The target, a bacterial transposase IS200-like domain-containing protein, has this sequence: MGMEYWRKSIRLNGWDYRFPAFYFITICTKNRNHYFGEIRDGVTGLSEQGCAAWYFWNQIPVHFDNVKLDAFVVMPNHVHGIIQIIPDENGIYISKNDDVESRHGVILHHRREFGKPISKSLSVICNQYKGAVTRWCNQKNYEFAWQSRFYDHIIRNEKSLQNIRQYIEMNPVNWKSGRQQDISSRF

The starting design is a 65-residue minibinder: MIRVSRDEKGRLQATTKSGIEFEAWEEDGEAYARSDNPKVGPRVINSDLDPFDFMLLLLRRLDSQ

Here is the predicted structure of the unmutated complex.
Amino acid sequence: MGMEYWRKSIRLNGWDYRFPAFYFITICTKNRNHYFGEIRDGVTGLSEQGCAAWYFWNQIPVHFDNVKLDAFVVMPNHVHGIIQIIPDENGIYISKNDDVESRHGVILHHRREFGKPISKSLSVICNQYKGAVTRWCNQKNYEFAWQSRFYDHIIRNEKSLQNIRQYIEMNPVNWKSGRQQDISSRF
Amino acid sequence: MIRVSRDEKGRLQATTKSGIEFEAWEEDGEAYARSDNPKVGPRVINSDLDPFDFMLLLLRRLDSQ
Repeated sequence: MGMEYWRKSIRLNGWDYRFPAFYFITICTKNRNHYFGEIRDGVTGLSEQGCAAWYFWNQIPVHFDNVKLDAFVVMPNHVHGIIQIIPDENGIYISKNDDVESRHGVILHHRREFGKPISKSLSVICNQYKGAVTRWCNQKNYEFAWQSRFYDHIIRNEKSLQNIRQYIEMNPVNWKSGRQQDISSRF
Repeated sequence: MIRVSRDEKGRLQATTKSGIEFEAWEEDGEAYARSDNPKVGPRVINSDLDPFDFMLLLLRRLDSQ
């Protein structure tokens, strides 16, 4: 096969996945089973497992304070998301919406090396997310399993970031072109 | 279609397949929900579920009636 493929969970040699960057992530269900819902007439209908996949993704910044979420989609058998790992300089920088900032703008600095691992690797973040979904499904006695590992891609420039955002947004639409035929045959 | 999101206060916002909108949140260890729709009403409490599980219960129940 002469085509270059996306590297499956294979990391760039020498890259520190704690490093601040935008990361495009794909996590697939075991055997590509449609645990998260269905696409019907081009519209995604989430199952309860799909709602959990959405919920625990949105909980990631609660557990990792140096993570910002970007585009995200739940598909019937996988999720796509962009995670930004931001510098671990413990600033009280609320966001780009500075006019609603209730503090006087003084940033409290913590040394990055202070006492504990300050940055968690992408693998730790993604595995904790996968675990949260799995534990929730097990607690509910729902059948569910992830494929092992996950796919990741370091987004290196603004053009790629915008293209990947659009890819994620269009994912449900593109599913219907080939998968709509498959879905119809299965129901 | 089912829609779910989280607002700035951390409250779960949900819309059922039939279009019933409601929110769910946690207050003092209890799960609450609210909706302008009378099937939910202005303030409903669930002591057994966290707000996410309460949201899922409502998504299932509100459309099955």

The target site combines a helical surface rich in aromatic side chains (C51, A52, W54, Y55, F56, W136), polar residues such as E48, N58, Q59 and K140, and strand residues between E38 and L46. We compare a series of binder variants, each with the best design so far, called the reference. All structures and binding outcomes here are computed, not measured.

## Trial 1: F52V

Is the F52V variant a stronger or weaker binder than the starting reference? Weaker, by prediction. F52, on the binder's first helix, rests against target C51, A52, Y55 and W136. With valine, no reliable binding pose emerges, perhaps because its short side chain cannot span that surface.

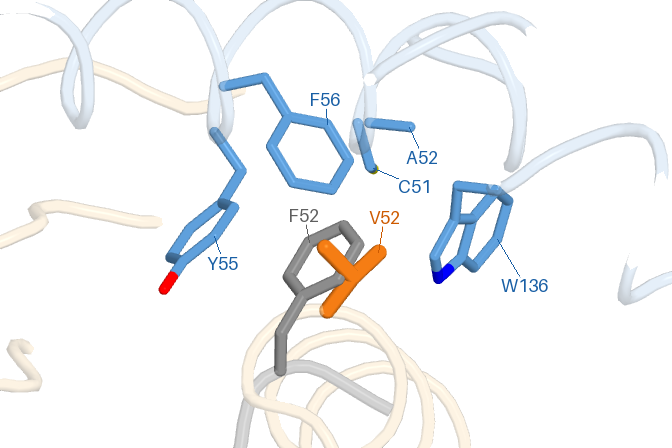
F52V, with the old side chain gray, the new one orange, and target C51, A52, Y55, F56 and W136 blue. In every panel, a dashed line is a polar contact in that particular model; a bond that most other predictions lack is treated as absent in the text.

## Trial 2: R6L and F52W

Is R6L with F52W a gain or a loss for binding? A predicted loss. In the reference, R6 on the binder's first strand hydrogen-bonds to target Q59. Leucine cannot make that bond, and tryptophan may crowd the space F52 occupies, but the variant's placement is uncertain and this trial cannot separate the two.

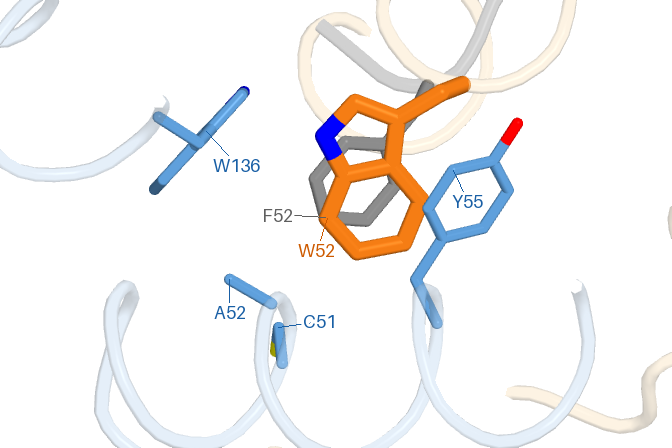
F52W beside target C51, A52, Y55 and W136.

## Trial 3: V4W and F52Y

Is predicted binding preserved, improved or reduced following V4W and F52Y? Reduced. Binder V4, on the first strand, lies against target W54. Tryptophan adds bulk there, while tyrosine brings a hydroxyl to the largely nonpolar patch under F52. Either could interfere, and there is no dependable pose to tell us which.

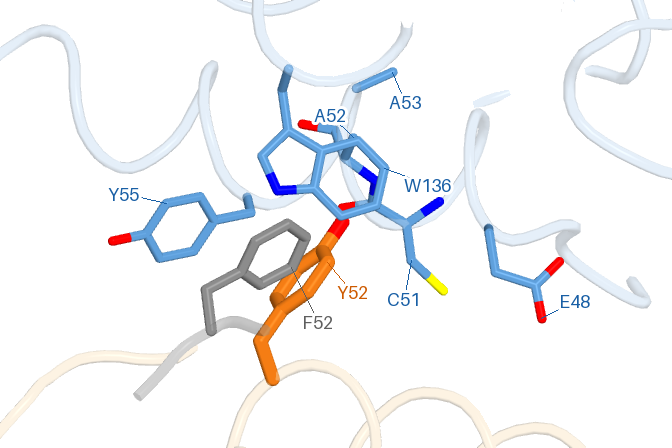
F52Y near target E48, C51, A52, Y55 and W136.

## Trial 4: V4A

How would V4A change the binder's engagement with the target? It weakens predicted engagement. The binder is no longer placed with confidence, and alanine is plausibly too short to keep valine's contact with target W54.

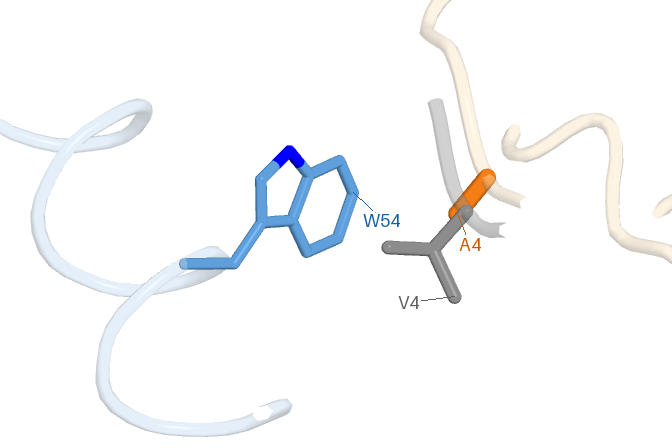
V4A, laid onto the earlier design's pose, beside target W54.

## Trial 5: L56M

Does the binder bind better with L56M? Yes, far better in the prediction, and this variant becomes the reference. On the binder's first helix, L56 touches target C51 and W136. Methionine keeps both and also reaches target E48, although binder R60 loses its salt bridge to that glutamate. The longer, unbranched side chain probably follows this surface more closely.

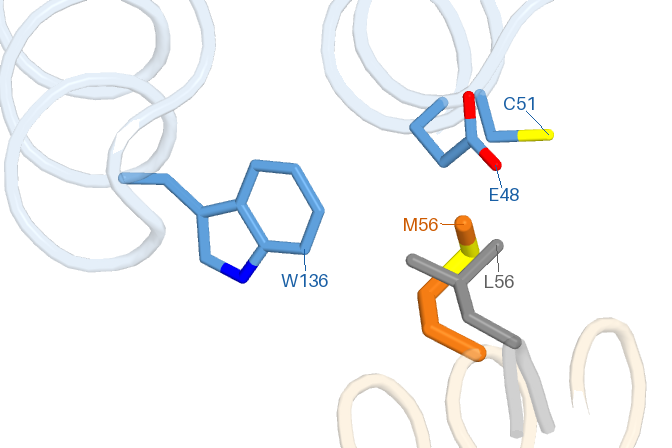
L56M with target E48, C51 and W136.

## Trial 6: F52G and D53M

Consider F52G with D53M. Does the pair raise, lower or preserve predicted binding? It lowers it sharply, leaving no trustworthy pose. Glycine removes the ring at binder position 52, and methionine gives up D53's hydrogen bond to target W136 and salt bridge to target K140. Both losses may contribute, and glycine can also loosen a helix.

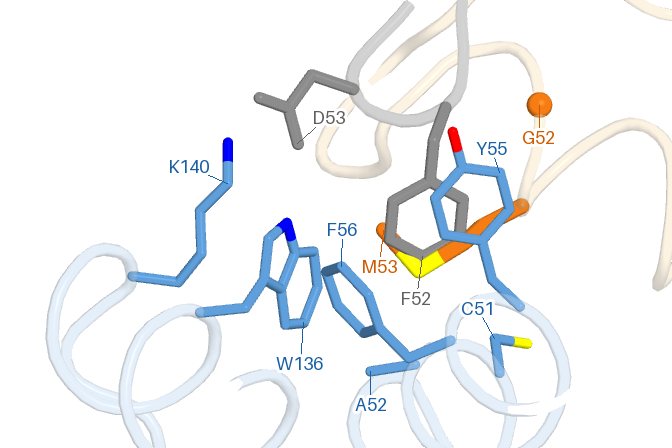
F52G and D53M with target C51, A52, Y55, F56, W136 and K140.

## Trial 7: I2M

Is the I2M variant a stronger or weaker binder than the reference? It is predicted to be far weaker. This binder loop residue keeps its backbone hydrogen bond to the backbone of target L46, and methionine adds packing against target S47, E48 and C51. The contacts do not explain the drop: touching more of the target need not help.

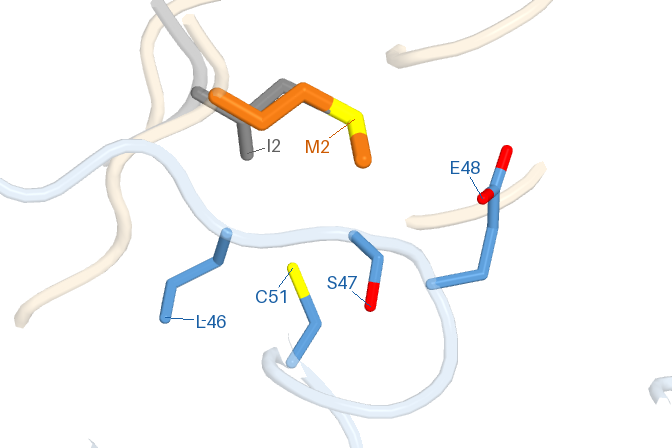
I2M with target L46, S47, E48 and C51.

## Trial 8: E8D and L49E

Would you call E8D with L49E a gain or a loss? A large loss in computed binding. Neither binder loop residue has a lasting target contact in the reference, and the variant's pose is uncertain. An effect on the binder's own shape is possible, but the contacts offer no explanation.

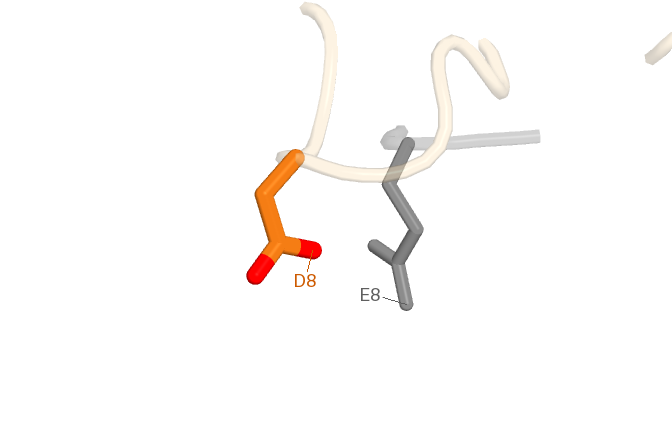
E8D, with no target residue close enough to draw.

## Trial 9: V4M and F52L

Is binding preserved, improved or reduced following V4M and F52L? Reduced, as modelled. Binder M4 keeps target W54 and adds L46 and C51, while binder L52 trades target C51 for F56. Binder R3 and R6 also gain contacts, with target V43 and N58 respectively. Losing the aromatic ring may outweigh these additions, though neither mutation is tested alone.

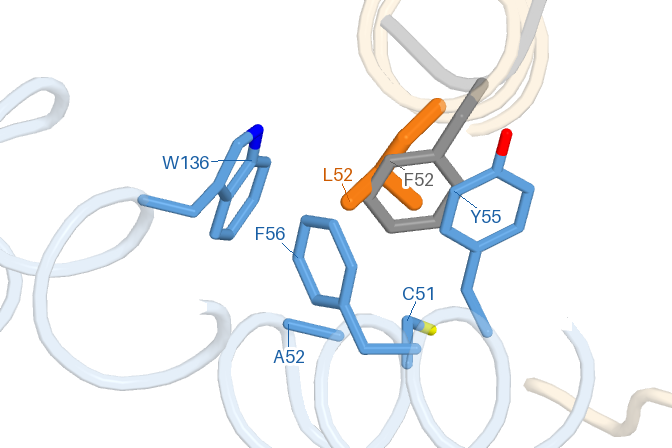
F52L among target C51, A52, Y55, F56 and W136.

## Trial 10: R60K

How would R60K change engagement with the target? It leaves predicted engagement about the same, so the reference stands. On the binder's first helix, R60 now hydrogen-bonds to target Y142, which lysine only grazes. That bond seems to contribute little.

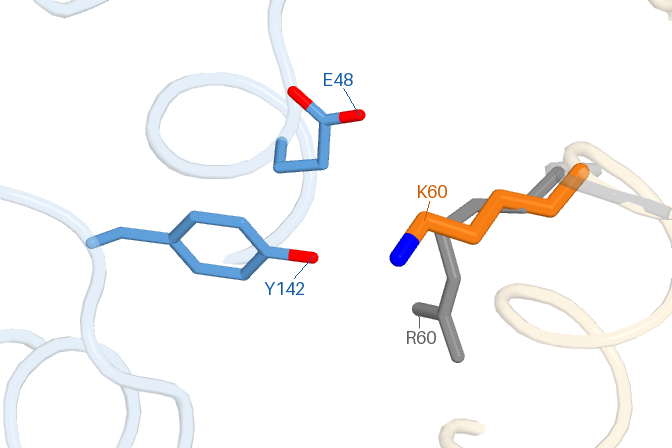
R60K near target E48 and Y142.

## Trial 11: S5D and D53S

Does the binder bind better with S5D and D53S? No, it is predicted to bind worse. Binder strand position 5 only brushes target W54 with either residue. Serine at binder position 53 loses the bonds to target W136 and K140, while binder R60 regains its salt bridge to target E48. The lost bonds are a likely cause, but a cost from S5D cannot be excluded.

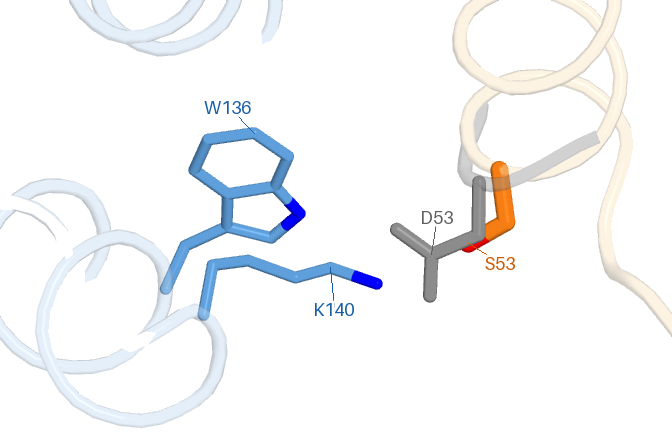
D53S with target W136 and K140.

## Trial 12: R6V

Consider R6V. Does it raise, lower or preserve binding? It lowers predicted binding. Binder R6 leans on target W54 and hydrogen-bonds to target Q59, whereas valine keeps only the W54 contact. The cost could come from the missing bond, the shorter reach or both.

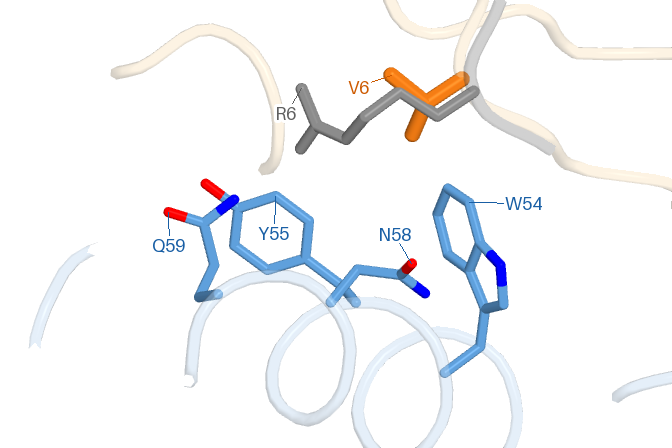
R6V beside target W54, Y55, N58 and Q59.

## Trial 13: M1V

Is the M1V variant stronger or weaker than the reference? Weaker, by prediction. At the binder's N-terminus, M1 lies along target V43, T44 and G45. Valine reaches only G45, which suggests that covering this strand takes a long side chain.

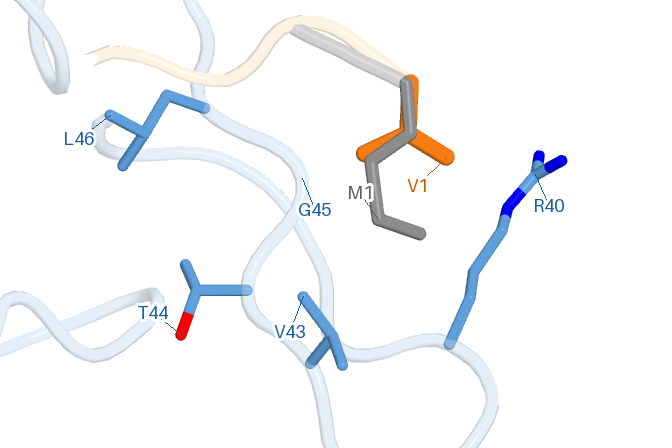
M1V with target R40, V43, T44, G45 and L46.

## Trial 14: L12M

Is L12M a gain or a loss for binding, in your view? A predicted gain, so it joins L56M in the reference. Position 12, on the binder's second strand, touches target W54 and Y55 before and after. The unchanged partners do not explain the gain, though flexible methionine may settle more snugly against the rings.

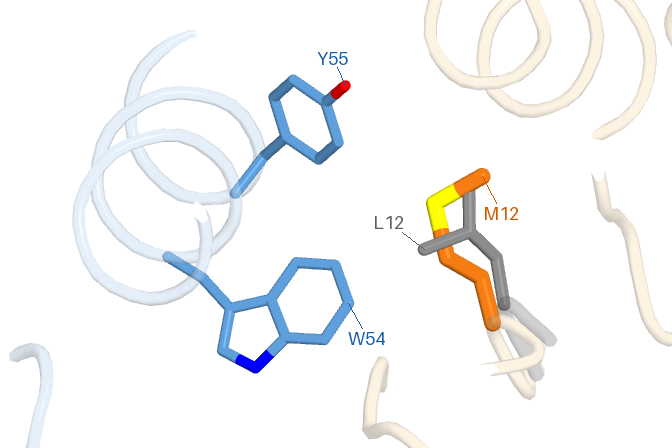
L12M beside target W54 and Y55.

## Trial 15: T16S

Is predicted binding preserved, improved or reduced following T16S? Roughly preserved, and the mutation is not carried forward. Neither side chain at this position on the binder's second strand holds a target contact. Binder I2 picks up a contact with target C51, to no evident benefit.

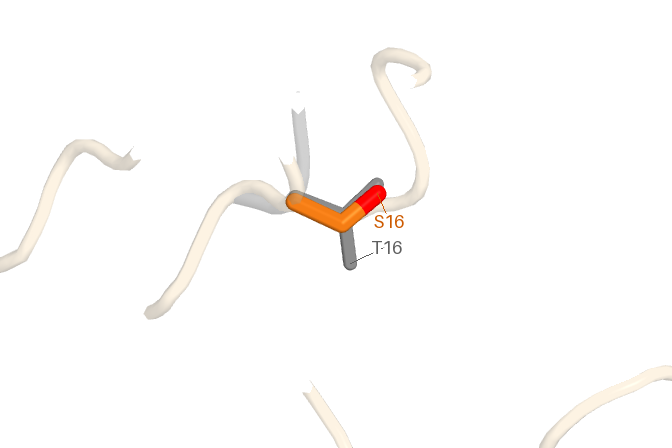
T16S, with no target residue near enough to show.

## Trial 16: R6L and Y32V

How would R6L with Y32V change engagement? The pair strengthens predicted engagement, and both mutations enter the reference. Binder L6 keeps arginine's packing against target W54 and N58 but loses the hydrogen bond to Q59. Position 32, on the binder's fourth strand, has no persistent target contact either way.

The Q59 bond is therefore dispensable in this design. Leucine may succeed where valine does not by reaching target N58, but neither mutation is isolated, so the credit belongs to the pair.

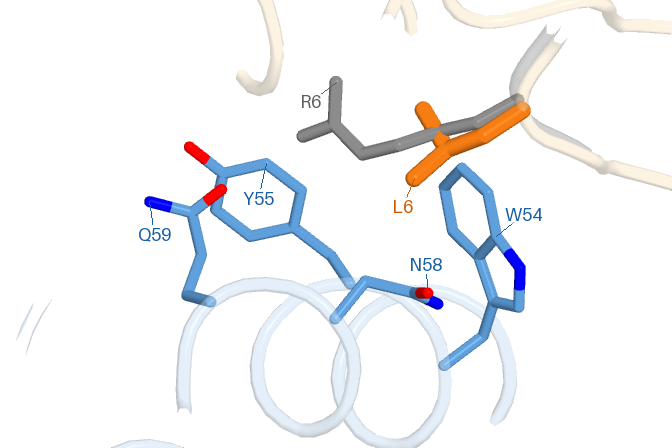
R6L beside target W54, Y55, N58 and Q59.

## Trial 17: F52W

Does the binder bind better with F52W alone? No, far worse in the prediction. Tryptophan meets the same target residues as phenylalanine: C51, A52, Y55 and W136. Those partners cannot account for the difference, so we can only infer that the larger ring system fits them less well.

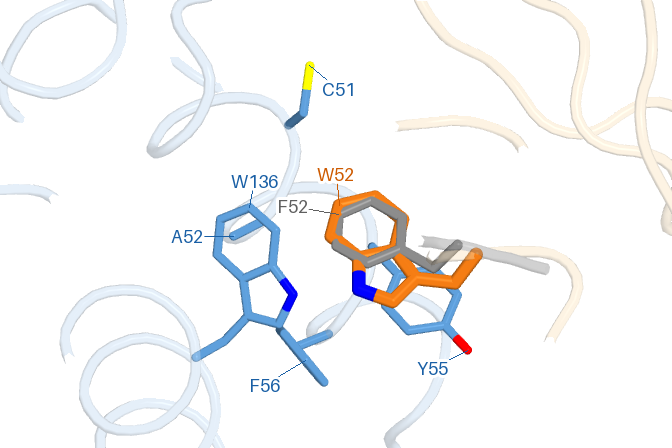
F52W among target C51, A52, Y55, F56 and W136.

## What the target wants

The best design overall carries R6L, L12M, Y32V and L56M: MIRVSLDEKGRMQATTKSGIEFEAWEEDGEAVARSDNPKVGPRVINSDLDPFDFMMLLLRRLDSQ

It is predicted to bind far better than the start, and its interface is modelled with confidence.

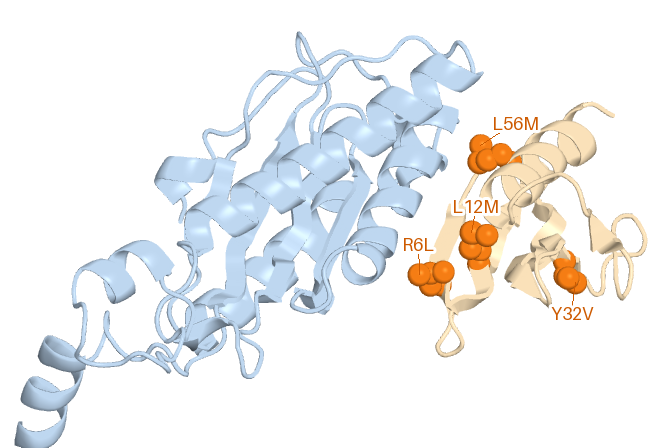
The final complex, with the target pale blue, the binder pale orange and side chains that differ from the start as orange spheres.

On the binder's first helix, the predictions favor phenylalanine at 52 against target C51, A52, Y55 and W136. Every variant that replaces it fares worse, although only valine and tryptophan are tested alone. They also favor methionine at 56, reaching target E48, C51 and W136, and keeping aspartate at 53 to bond with target W136 and K140.

On the binder's strands, they favor medium-sized nonpolar side chains around target W54: valine at 4, methionine at 12 and leucine at 6, the last in company with binder V32. At the N-terminus, they favor a long methionine at 1 along the target's strand and isoleucine at 2, whose backbone pairs with target L46.

They argue against shrinking or enlarging binder F52, trimming M1 to valine or V4 to alanine, putting valine at 6, and putting methionine at 2. Extra contacts alone do not secure better predicted binding, and the shape of each side chain appears to matter more.